A tryptophan stands out at this site. It sits on a helix of the target, one turn from a phenylalanine, and together they offer a greasy, aromatic surface. Around them lie very different neighbors: acidic residues on and beside the same helix, a loop rich in glycine, and a stretch near the start of the chain that mixes prolines with arginines. The target is an acetyl esterase from Actinomycetes, an enzyme of the kind that cuts acetyl groups from esters. The binder is a nanobody, which reaches the site mainly through its three variable loops, CDR1, CDR2 and CDR3.

The structures and the binding effects described here are all computed, not measured; they are plausible, but no experiment has confirmed them.

Target sequence: MTVPDLSTLRARRPPADRPKGPALAHIDDRDGPGGLRLRHYRPREEARPLVVFVHGGGFVMCDLDSHDRTCRRIADACDVEVLAVDYRRAPEHPYPAAIDDVVAVLRWAAPVAVAGDSAGGYLATMACLRLRDAGERLPAAQILVCPNTDLTLSQPSIVEKGTGHGLDADFLEWVVAQWTPDPADRAPASPLLAADLRGLPAAVIVTAEHDALRDEGDAYARRLADAGVRVRHRQEPGLEHGFIQNMDLTSAAAAAAADRLFADIRALTTG
Starting nanobody: QVQLQESGGGLVQPGGSLRLSCAASGTDFLTYFVGWYRQAPGKERELVASIGFLGRINYAESVEGRFTISRDNVKNTLYLQMNSLKPEDTAMYYCRDRLYGSWGQGTQVTVSS

In silico complex, binder last:
Amino acid sequence: MTVPDLSTLRARRPPADRPKGPALAHIDDRDGPGGLRLRHYRPREEARPLVVFVHGGGFVMCDLDSHDRTCRRIADACDVEVLAVDYRRAPEHPYPAAIDDVVAVLRWAAPVAVAGDSAGGYLATMACLRLRDAGERLPAAQILVCPNTDLTLSQPSIVEKGTGHGLDADFLEWVVAQWTPDPADRAPASPLLAADLRGLPAAVIVTAEHDALRDEGDAYARRLADAGVRVRHRQEPGLEHGFIQNMDLTSAAAAAAADRLFADIRALTTG
Amino acid sequence: QVQLQESGGGLVQPGGSLRLSCAASGTDFLTYFVGWYRQAPGKERELVASIGFLGRINYAESVEGRFTISRDNVKNTLYLQMNSLKPEDTAMYYCRDRLYGSWGQGTQVTVSS
């Protein structure tokens, strides 16, 4: 058995017959800070609150296209603008490159919220930590869906759910090694293990029952709440890692979970 | 794009054998984590056997020693050899590409006298 080469992993595209998601008034690719590629989703002609979206993919894979449907759904259901970030990926650009990219976009765009799934959730909350530590303007909210929060991979669900539930422990070990090639960086680069979580943005954190990352997401929600951060936290029963992207197309439970997430985003972005 | 087609199901007597196949098109899915799942009527879908990203093979306790998962890189095909079949193995069997999380329509296995 061999690990697929990186170009093959990154060349995969959604099936051609998958619904593209809701039509929006405008979807435009544009340049951002440092020449980063961004995709701007506008649900209508009038300006709406802006959410920066950071895609998952284990720090190594995925792009603006892989999460296009998710971004369309957020923009439509929540009546927000979405700005998706094509951040530099590992292993070519290991820790902290993608965090630096997200920080640059947050400074530049000044969104009301930052959102991300999986590795994108990790990047979103780490960017918030960086901005807080620098004394800079934070988004009002962070929205973290099945986020990585503990790069040591030491939480119980890594073992309990790390086989056969859509995100396996050996894949997680591999992507963490690409993102943080020096093992000594893994604990310091884990938002769950940060010494101080005070002053971070209000959080929506959603985890899935059948997810290797479940316990680290749940634990991060608890630590944020203990630090005085306003947190809306749910563990969605019966769902797996990645449920937000396309599982609504075949699962009523995943569709309902997505609707709950969208209601939370609306609540945080329309006040 | 990845499309998955399961085949090889059928009716078999207890103690019999079947070999399931899952063919993928559009990409080399054998370079990704793959698995076989089953769903009996009125029950949740459960993992039967998997080959992890780094090649680690895992089996559900209920099938260990009776079922064998394998893959053929040349044919881009995942297999499940099912021996010593029991009535409780009756289910719709699915294969899954982990990267996209997609399910096929499945192939029915029925074990009855």
């Amino acid at each position: 058995m061999t690990v697929p080469d990186l170009s093959t992993l990154r060349a995969r595209r959604p099936p051609a017959d998958r619904p593209k998601g809701p039509a929006l008034a405008h979807i435009d690719d544009r340049d951002g800070p440092g020449g980063l590629r961004l995709r701007h989703y506008r649900p209508r002609e009038e300006a709406r609150p802006l959410v920066v979206f950071v895609h998952g993919g284990g720090f190594v894979m995925c792009d603006l296209d892989s999460h296009d449907r998710t971004c369309r759904r957020i923009a439509d259901a929540c009546d927000v603008e979405v700005l998706a970030v094509d951040y530099r990926r590992a292993p070519e650009h290991p820790y902290p490159a993608a965090i630096d990219d997200v920080v640059a976009v947050l400074r530049w765009a000044a969104p009301v919220a930052v959102a991300g799934d999986s590795a994108g959730g990790y990047l979103a909350t780490m960017a918030c930590l960086r901005l807080r530590d620098a004394g800079e303007r934070l988004p009002a909210a962070q929205i973290l869906v099945c986020p990585n929060t503990d790069l040591t991979l030491s939480q119980p669900s890594i073992v309990e759910k790390g086989t056969g539930h859509g995100l396996d422990a050996d894949f997680l070990e591999w992507v963490v090694a690409q993102w943080t090639p020096d093992p000594a960086d893994r604990a310091p680069a884990s938002p769950l293990l940060a010494a101080d979580l005070r002053g971070l943005p209000a959080a929506v954190i959603v985890t899935a029952e059948h997810d290797a990352l479940r316990d680290e997401g749940d634990a991060y929600a608890r630590r944020l709440a203990d630090a005085g951060v306003r947190v809306r936290h749910r563990q969605e029963p019966g769902l797996e890692h990645g449920f937000i992207q396309n599982m609504d197309l075949t699962s009523a439970a995943a569709a309902a979970a997505a609707d709950r997430l969208f209601a939370d985003i609306r609540a945080l972005t329309t006040g | 794009q990845v499309q998955l087609q399961e085949s090889g199901g059928g009716l078999v007597q207890p103690g019999g054998s079947l070999r399931l196949s899952c063919a993928a098109s559009g990409t080399d899915f054998l370079t990704y984590f793959v698995g076989w799942y089953r769903q009996a009527p009125g029950k949740e879908r459960e993992l039967v056997a998997s080959i992890g990203f780094l090649g680690r093979i895992n089996y559900a306790e209920s099938v260990e020693g009776r079922f064998t998962i394998s893959r053929d890189n040349v044919k881009n095909t995942l297999y499940l050899q099912m021996n010593s079949l029991k009535p409780e193995d009756t289910a719709m069997y699915y294969c899954r590409d982990r990267l996209y999380g997609s399910w096929g329509q499945g192939t029915q296995v029925t074990v009855s006298s």

Residues are numbered sequentially along each chain as shown, not by an antibody numbering scheme. In the starting model, the binder's Phe53 (CDR2) rests on the target's Val3, Pro4, Phe171 and Trp174. In CDR3, Arg96 forms a salt bridge with the target's Glu240, and Asp97 forms one with its Arg12. Binder Phe33 (CDR1) lies against Gly164 and Asp168. This is the first baseline; each design below is compared with the best one so far.

Design 1: L54Y

The change is L54Y, in CDR2, and it is predicted to bind worse than the baseline. Leu54 packs against the target's Val3 and Asp170, and its backbone hydrogen-bonds to Asp170. The model does not place Tyr54 with confidence, so its new contacts can't be read. A likely reason is that a rigid ring suits this spot less well than a slim, flexible chain. The baseline keeps Leu54.

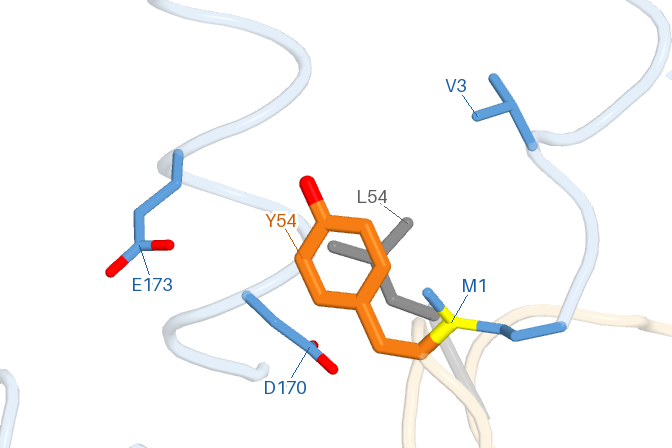
Close-up of L54Y, with the old side chain in gray, the new one in orange and the target's Met1, Val3, Asp170 and Glu173 in blue. These views use one predicted model apiece and draw its polar contacts as dashes; the discussion ignores those that don't recur across predictions.

Design 2: F53A + D97Q

This design joins F53A in CDR2 to D97Q in CDR3, and the pair is predicted to weaken binding. Phe53 covers the target's Val3, Pro4, Phe171 and Trp174, while Asp97 holds Arg12 through a salt bridge. Neither replacement is placed confidently. Alanine is too small to cover what a phenylalanine covers, which probably hurts, but the two changes are not tested apart. Neither is carried forward.

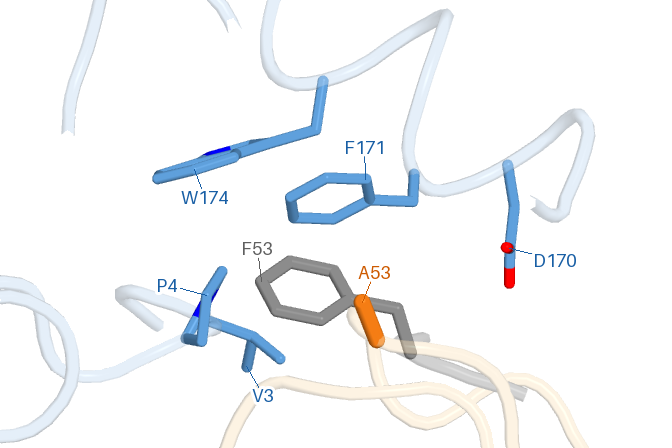
Close-up of F53A beside the target's Val3, Pro4, Asp170, Phe171 and Trp174.

Design 3: G52S

Here the only change is G52S, in CDR2, and it is predicted to bind better. Gly52 has no side chain to offer and makes only slight contact with the target's Asp168 and Asp170. Ser52 packs against Asp168 and hydrogen-bonds to Asp170. A small polar side chain plausibly suits this acidic patch because it can form a hydrogen bond without needing much room. Ser52 joins the baseline.

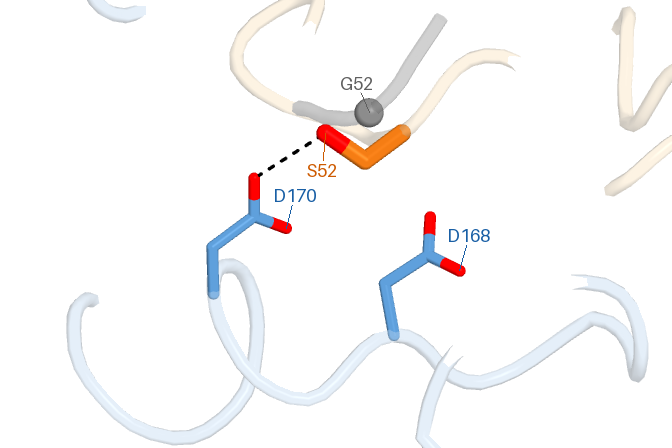
Close-up of G52S beside the target's Asp168 and Asp170.

Design 4: Y32F

Y32F, in CDR1, removes a single hydroxyl group, and the calculation sees almost no difference from the baseline. Tyr32 packs on the target's Arg12. Phe32 still does, and also reaches Pro4 and Leu9. The ring seems to matter more than the hydroxyl here, though the extra contacts bring no predicted gain. The baseline keeps Tyr32.

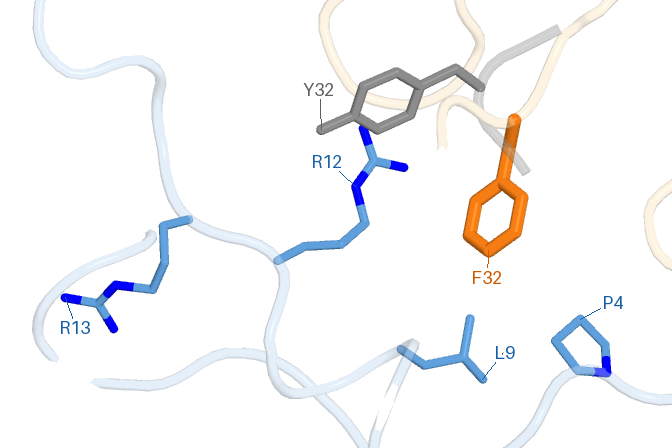
Close-up of Y32F beside the target's Pro4, Leu9, Arg12 and Arg13.

Design 5: R56L + R96W

R56L in CDR2 and R96W in CDR3 are made together, and the result is strongly disfavored by the calculation. Arg56 only grazes the target's Asp170, whereas Arg96 forms a salt bridge with Glu240. Neither new side chain has a reliable position. Tryptophan's bulk may fit poorly where a slender arginine sat, but the model does not show which change does the damage. Both arginines stay in the baseline.

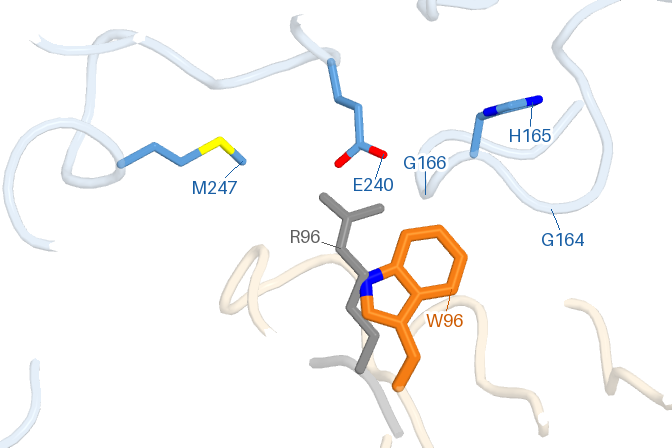
Close-up of R96W beside the target's Gly164, His165, Gly166, Glu240 and Met247.

Design 6: D28R + Y32K + L54F + G55I

Four changes come at once: D28R and Y32K in CDR1, L54F and G55I in CDR2. The design is predicted to bind far more weakly. Asp28 lightly touches the target's Arg12 and Arg13, and Tyr32 packs on Arg12. Leu54 packs on Met1 and Asp170, with its backbone hydrogen-bonded to Asp170, and Gly55 makes slight contact with Asp170. None of the replacements is placed confidently. Two new positive charges near the target's arginines would be expected to cause repulsion, although the share of each change is unknown. The baseline is unchanged.

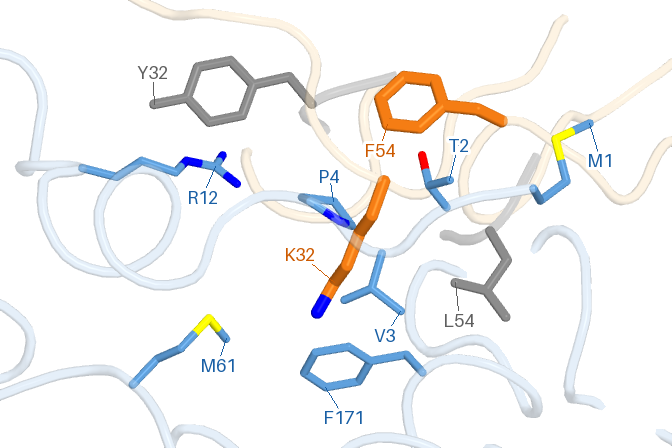
Close-up of L54F and Y32K, laid onto the earlier design's pose, beside the target's Met1, Thr2, Val3, Pro4, Arg12, Met61 and Phe171.

Design 7: I51N + L54N + G55I + Y100Q

I51N, L54N and G55I alter CDR2, while Y100Q alters CDR3. Together they are predicted to weaken binding greatly. Ile51 has no steady contact with the target, and Gly55 has only a slight one with Asp170. Leu54 packs on Met1 and Asp170, with a backbone hydrogen bond to Asp170, and Tyr100 packs on Pro15 and Arg18. The new side chains can't be located reliably. Three of the changes put a polar amide where a hydrophobic or aromatic group was, a plausible cause that remains untested singly. None is kept.

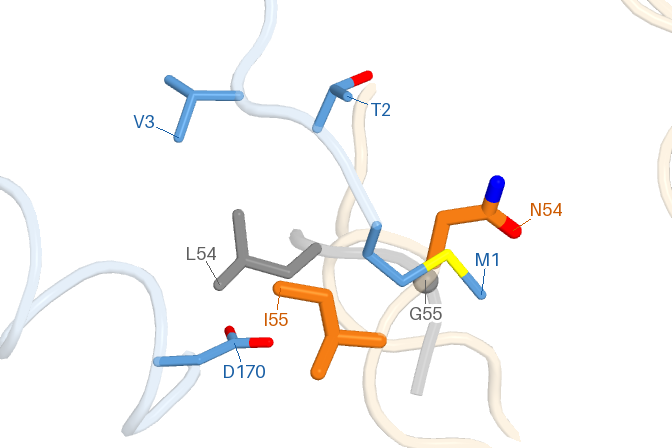
Close-up of L54N and G55I, laid onto the earlier design's pose, beside the target's Met1, Thr2, Val3 and Asp170.

Design 8: G55S + R56I + R98F + Y100W

This design combines G55S and R56I in CDR2 with R98F and Y100W in CDR3, and it is predicted to bind about as tightly as the baseline. Ser55 and Ile56 make only slight contacts, as their predecessors do. Arg98 gives up a salt bridge with the target's Asp168, and Phe98 packs on Gly166 instead. Tyr100 packs on Pro15 and Arg18; Trp100 spreads over Arg12, Arg13, Pro14 and Ser66. The wider aromatic contact may offset the lost charge pair. The baseline stays as it was.

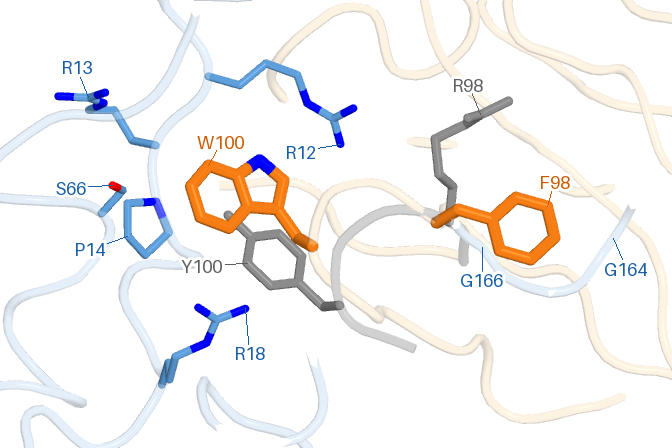
Close-up of Y100W and R98F beside the target's Arg12, Arg13, Pro14, Arg18, Ser66, Gly164 and Gly166.

Design 9: L54R + R56K + Y100W + G101D

L54R and R56K in CDR2 meet Y100W and G101D in CDR3, and the set is predicted to bind far more tightly. Arg54 keeps the backbone hydrogen bond to the target's Asp170 and packs on it, while Lys56 makes only slight contacts. Trp100 packs across Arg12, Arg13, Pro14, Pro15 and Ser66, and its side chain hydrogen-bonds to the backbone of both arginines. Asp101 packs on Met247, and the backbones of residues 100 and 101 each hydrogen-bond to Arg18. Elsewhere, Tyr37 loses a hydrogen bond to the backbone of Gly164. An arginine beside Asp170 makes sense by charge, but the gain belongs to the group. All four changes enter the baseline.

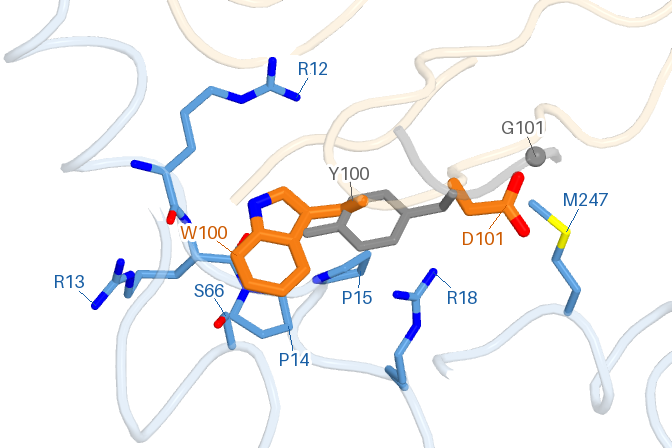
Close-up of Y100W and G101D beside the target's Arg12, Arg13, Pro14, Pro15, Arg18, Ser66 and Met247.

Design 10: Y32F + S50T + F53H + L99G

The changes are Y32F in CDR1, S50T and F53H in CDR2, and L99G in CDR3. This combination is heavily disfavored by the calculation. Phe53 packs on the target's Pro4, Leu9, Phe171 and Trp174, but His53 keeps only Phe171. Leu99 packs on Arg12 and Met61, whereas Gly99 just brushes Arg12. Phe32 trades Phe171 for Leu9 and Arg12, and Thr50 changes little. The salt bridge from Asp97 to Arg12 also disappears. Lost hydrophobic cover is a reasonable explanation, with no single change isolated. The baseline stands.

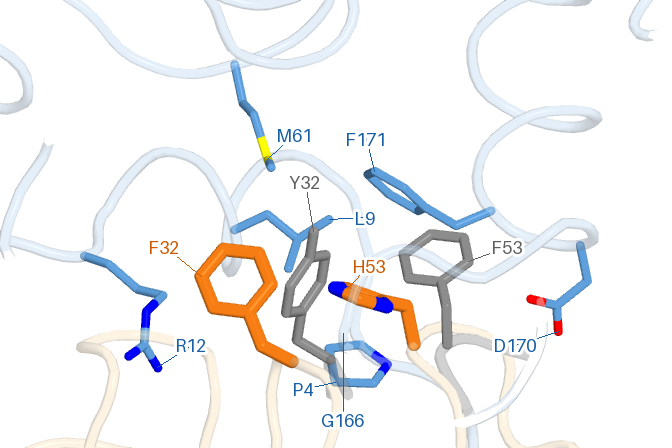
Close-up of F53H and Y32F beside the target's Pro4, Leu9, Arg12, Met61, Gly166, Asp170 and Phe171.

Design 11: R96L + D97Q

Two neighbors in CDR3 change, R96L and D97Q, and the design is predicted to strengthen binding. On paper, the trade looks poor. Arg96 loses its salt bridge with the target's Glu240, and Leu96 finds no steady contact. Gln97 replaces the Asp97 salt bridge to Arg12 with a hydrogen bond. Small gains appear elsewhere: Thr31 packs on Arg12, Phe53 on Asp170 and Leu99 on Cys62. These contacts do not really explain the improvement. Both changes are carried forward.

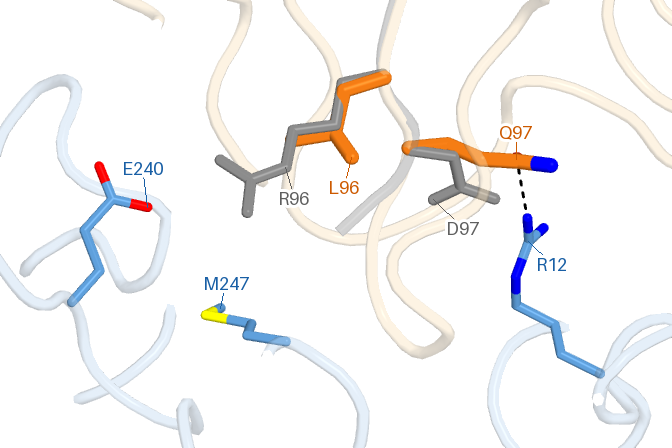
Close-up of D97Q and R96L beside the target's Arg12, Glu240 and Met247.

Design 12: T31S + F33Y + I51L + D101G

T31S and F33Y fall in CDR1, I51L in CDR2 and D101G in CDR3. The four together are predicted to bind much worse. Thr31 packs on the target's Arg12, Phe33 on Gly164, Gly166 and Asp168, Ile51 on Met1, and Asp101 on Met247. No replacement is placed with confidence. Most of these changes are modest, and the contacts don't reveal which one matters. All four are dropped.

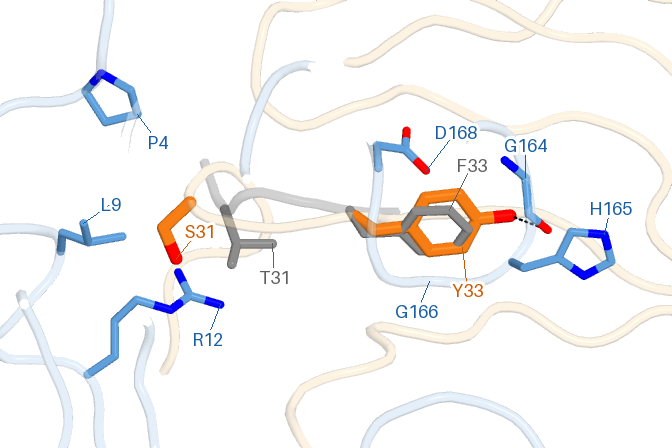
Close-up of F33Y and T31S beside the target's Pro4, Leu9, Arg12, Gly164, His165, Gly166 and Asp168.

Design 13: F33R + I51G

F33R in CDR1 is paired with I51G in CDR2, and binding is predicted to be far weaker. Arg33 does find partners: a salt bridge with the target's Asp168 and a hydrogen bond to the backbone of Gly166. But Phe33's packing on Gly164 is gone, as is Ile51's on Met1. Tyr32 also loses Met61, and Gln97 its hydrogen bond to Arg12. The new charge pair apparently does not repay the lost hydrophobic contact. The baseline keeps Phe33 and Ile51.

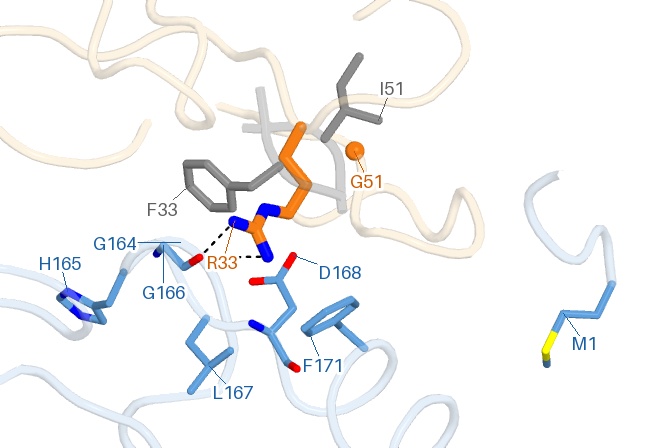
Close-up of F33R and I51G beside the target's Met1, Gly164, His165, Gly166, Leu167, Asp168 and Phe171.

Design 14: D28G + Q97D + L99Q + W100F

D28G in CDR1 joins Q97D, L99Q and W100F in CDR3, and this design is predicted to bind more tightly than the baseline. Gly28 gives up a salt bridge with the target's Arg12 but keeps a backbone hydrogen bond to it. Asp97 restores its own salt bridge with Arg12. Leu99 packs on Met61 and Cys62; Gln99 instead hydrogen-bonds to Arg12 and to the backbone of Leu9. Phe100 still packs on Arg12, Arg13 and Pro14, without tryptophan's side-chain hydrogen bonds. More polar contact with Arg12 may help, though credit can't be divided. All four changes are adopted.

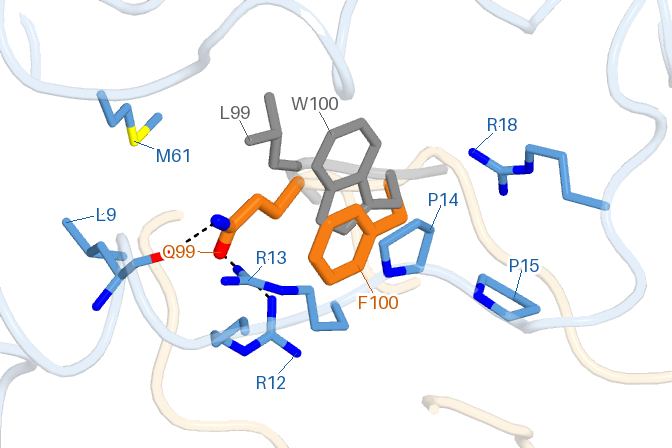
Close-up of W100F and L99Q beside the target's Leu9, Arg12, Arg13, Pro14, Pro15, Arg18 and Met61.

The overall best

Design 14 is the best of the series, and it is predicted to bind far more tightly than the starting nanobody. It differs from the start by D28G, G52S, L54R, R56K, R96L, L99Q, Y100F and G101D; Asp97 is back to its original identity. In the final model, Arg98 forms a salt bridge with the target's Glu240, the residue Arg96 held at the start.

Final nanobody: QVQLQESGGGLVQPGGSLRLSCAASGTGFLTYFVGWYRQAPGKERELVASISFRGKINYAESVEGRFTISRDNVKNTLYLQMNSLKPEDTAMYYCLDRQFDSWGQGTQVTVSS

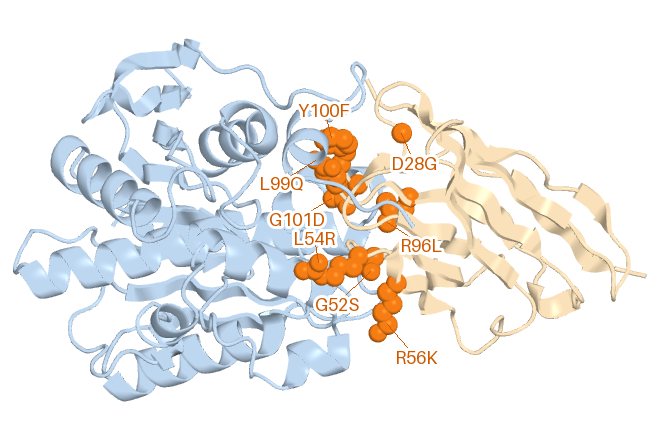
The whole final complex, with the target in pale blue, the binder in pale orange and the side chains that differ from the start as orange spheres.

What this target wants from a binder

The predictions favor a large aromatic at position 53, over the target's Pro4, Phe171 and Trp174; both designs that replace Phe53 do worse, though always alongside other changes. Phe33, against the glycine loop, follows the same pattern, and adding an arginine's charge there does not pay. At position 32 an aromatic ring seems sufficient, with or without its hydroxyl.

Near Asp168 and Asp170, a small polar residue at 52 is the clearest lesson, since G52S is tested alone. Position 54 tolerates arginine in a favored group, while tyrosine alone is disfavored.

Arg12 calls for acidic or polar partners. Asp97 and Gln99 fill that role in the final model, although Gln97 also appears in a favored design. Position 100 suits a broad aromatic over Arg12, Arg13 and Pro14, with phenylalanine and tryptophan both found in favored designs. Position 96 does not need its arginine, but a tryptophan there belongs to a strongly disfavored pair.

The predictions advise against trimming the aromatics at 33 and 53, and against placing new positive charge beside Arg12 and Arg13. Where changes were made together, these remain leads to test one at a time.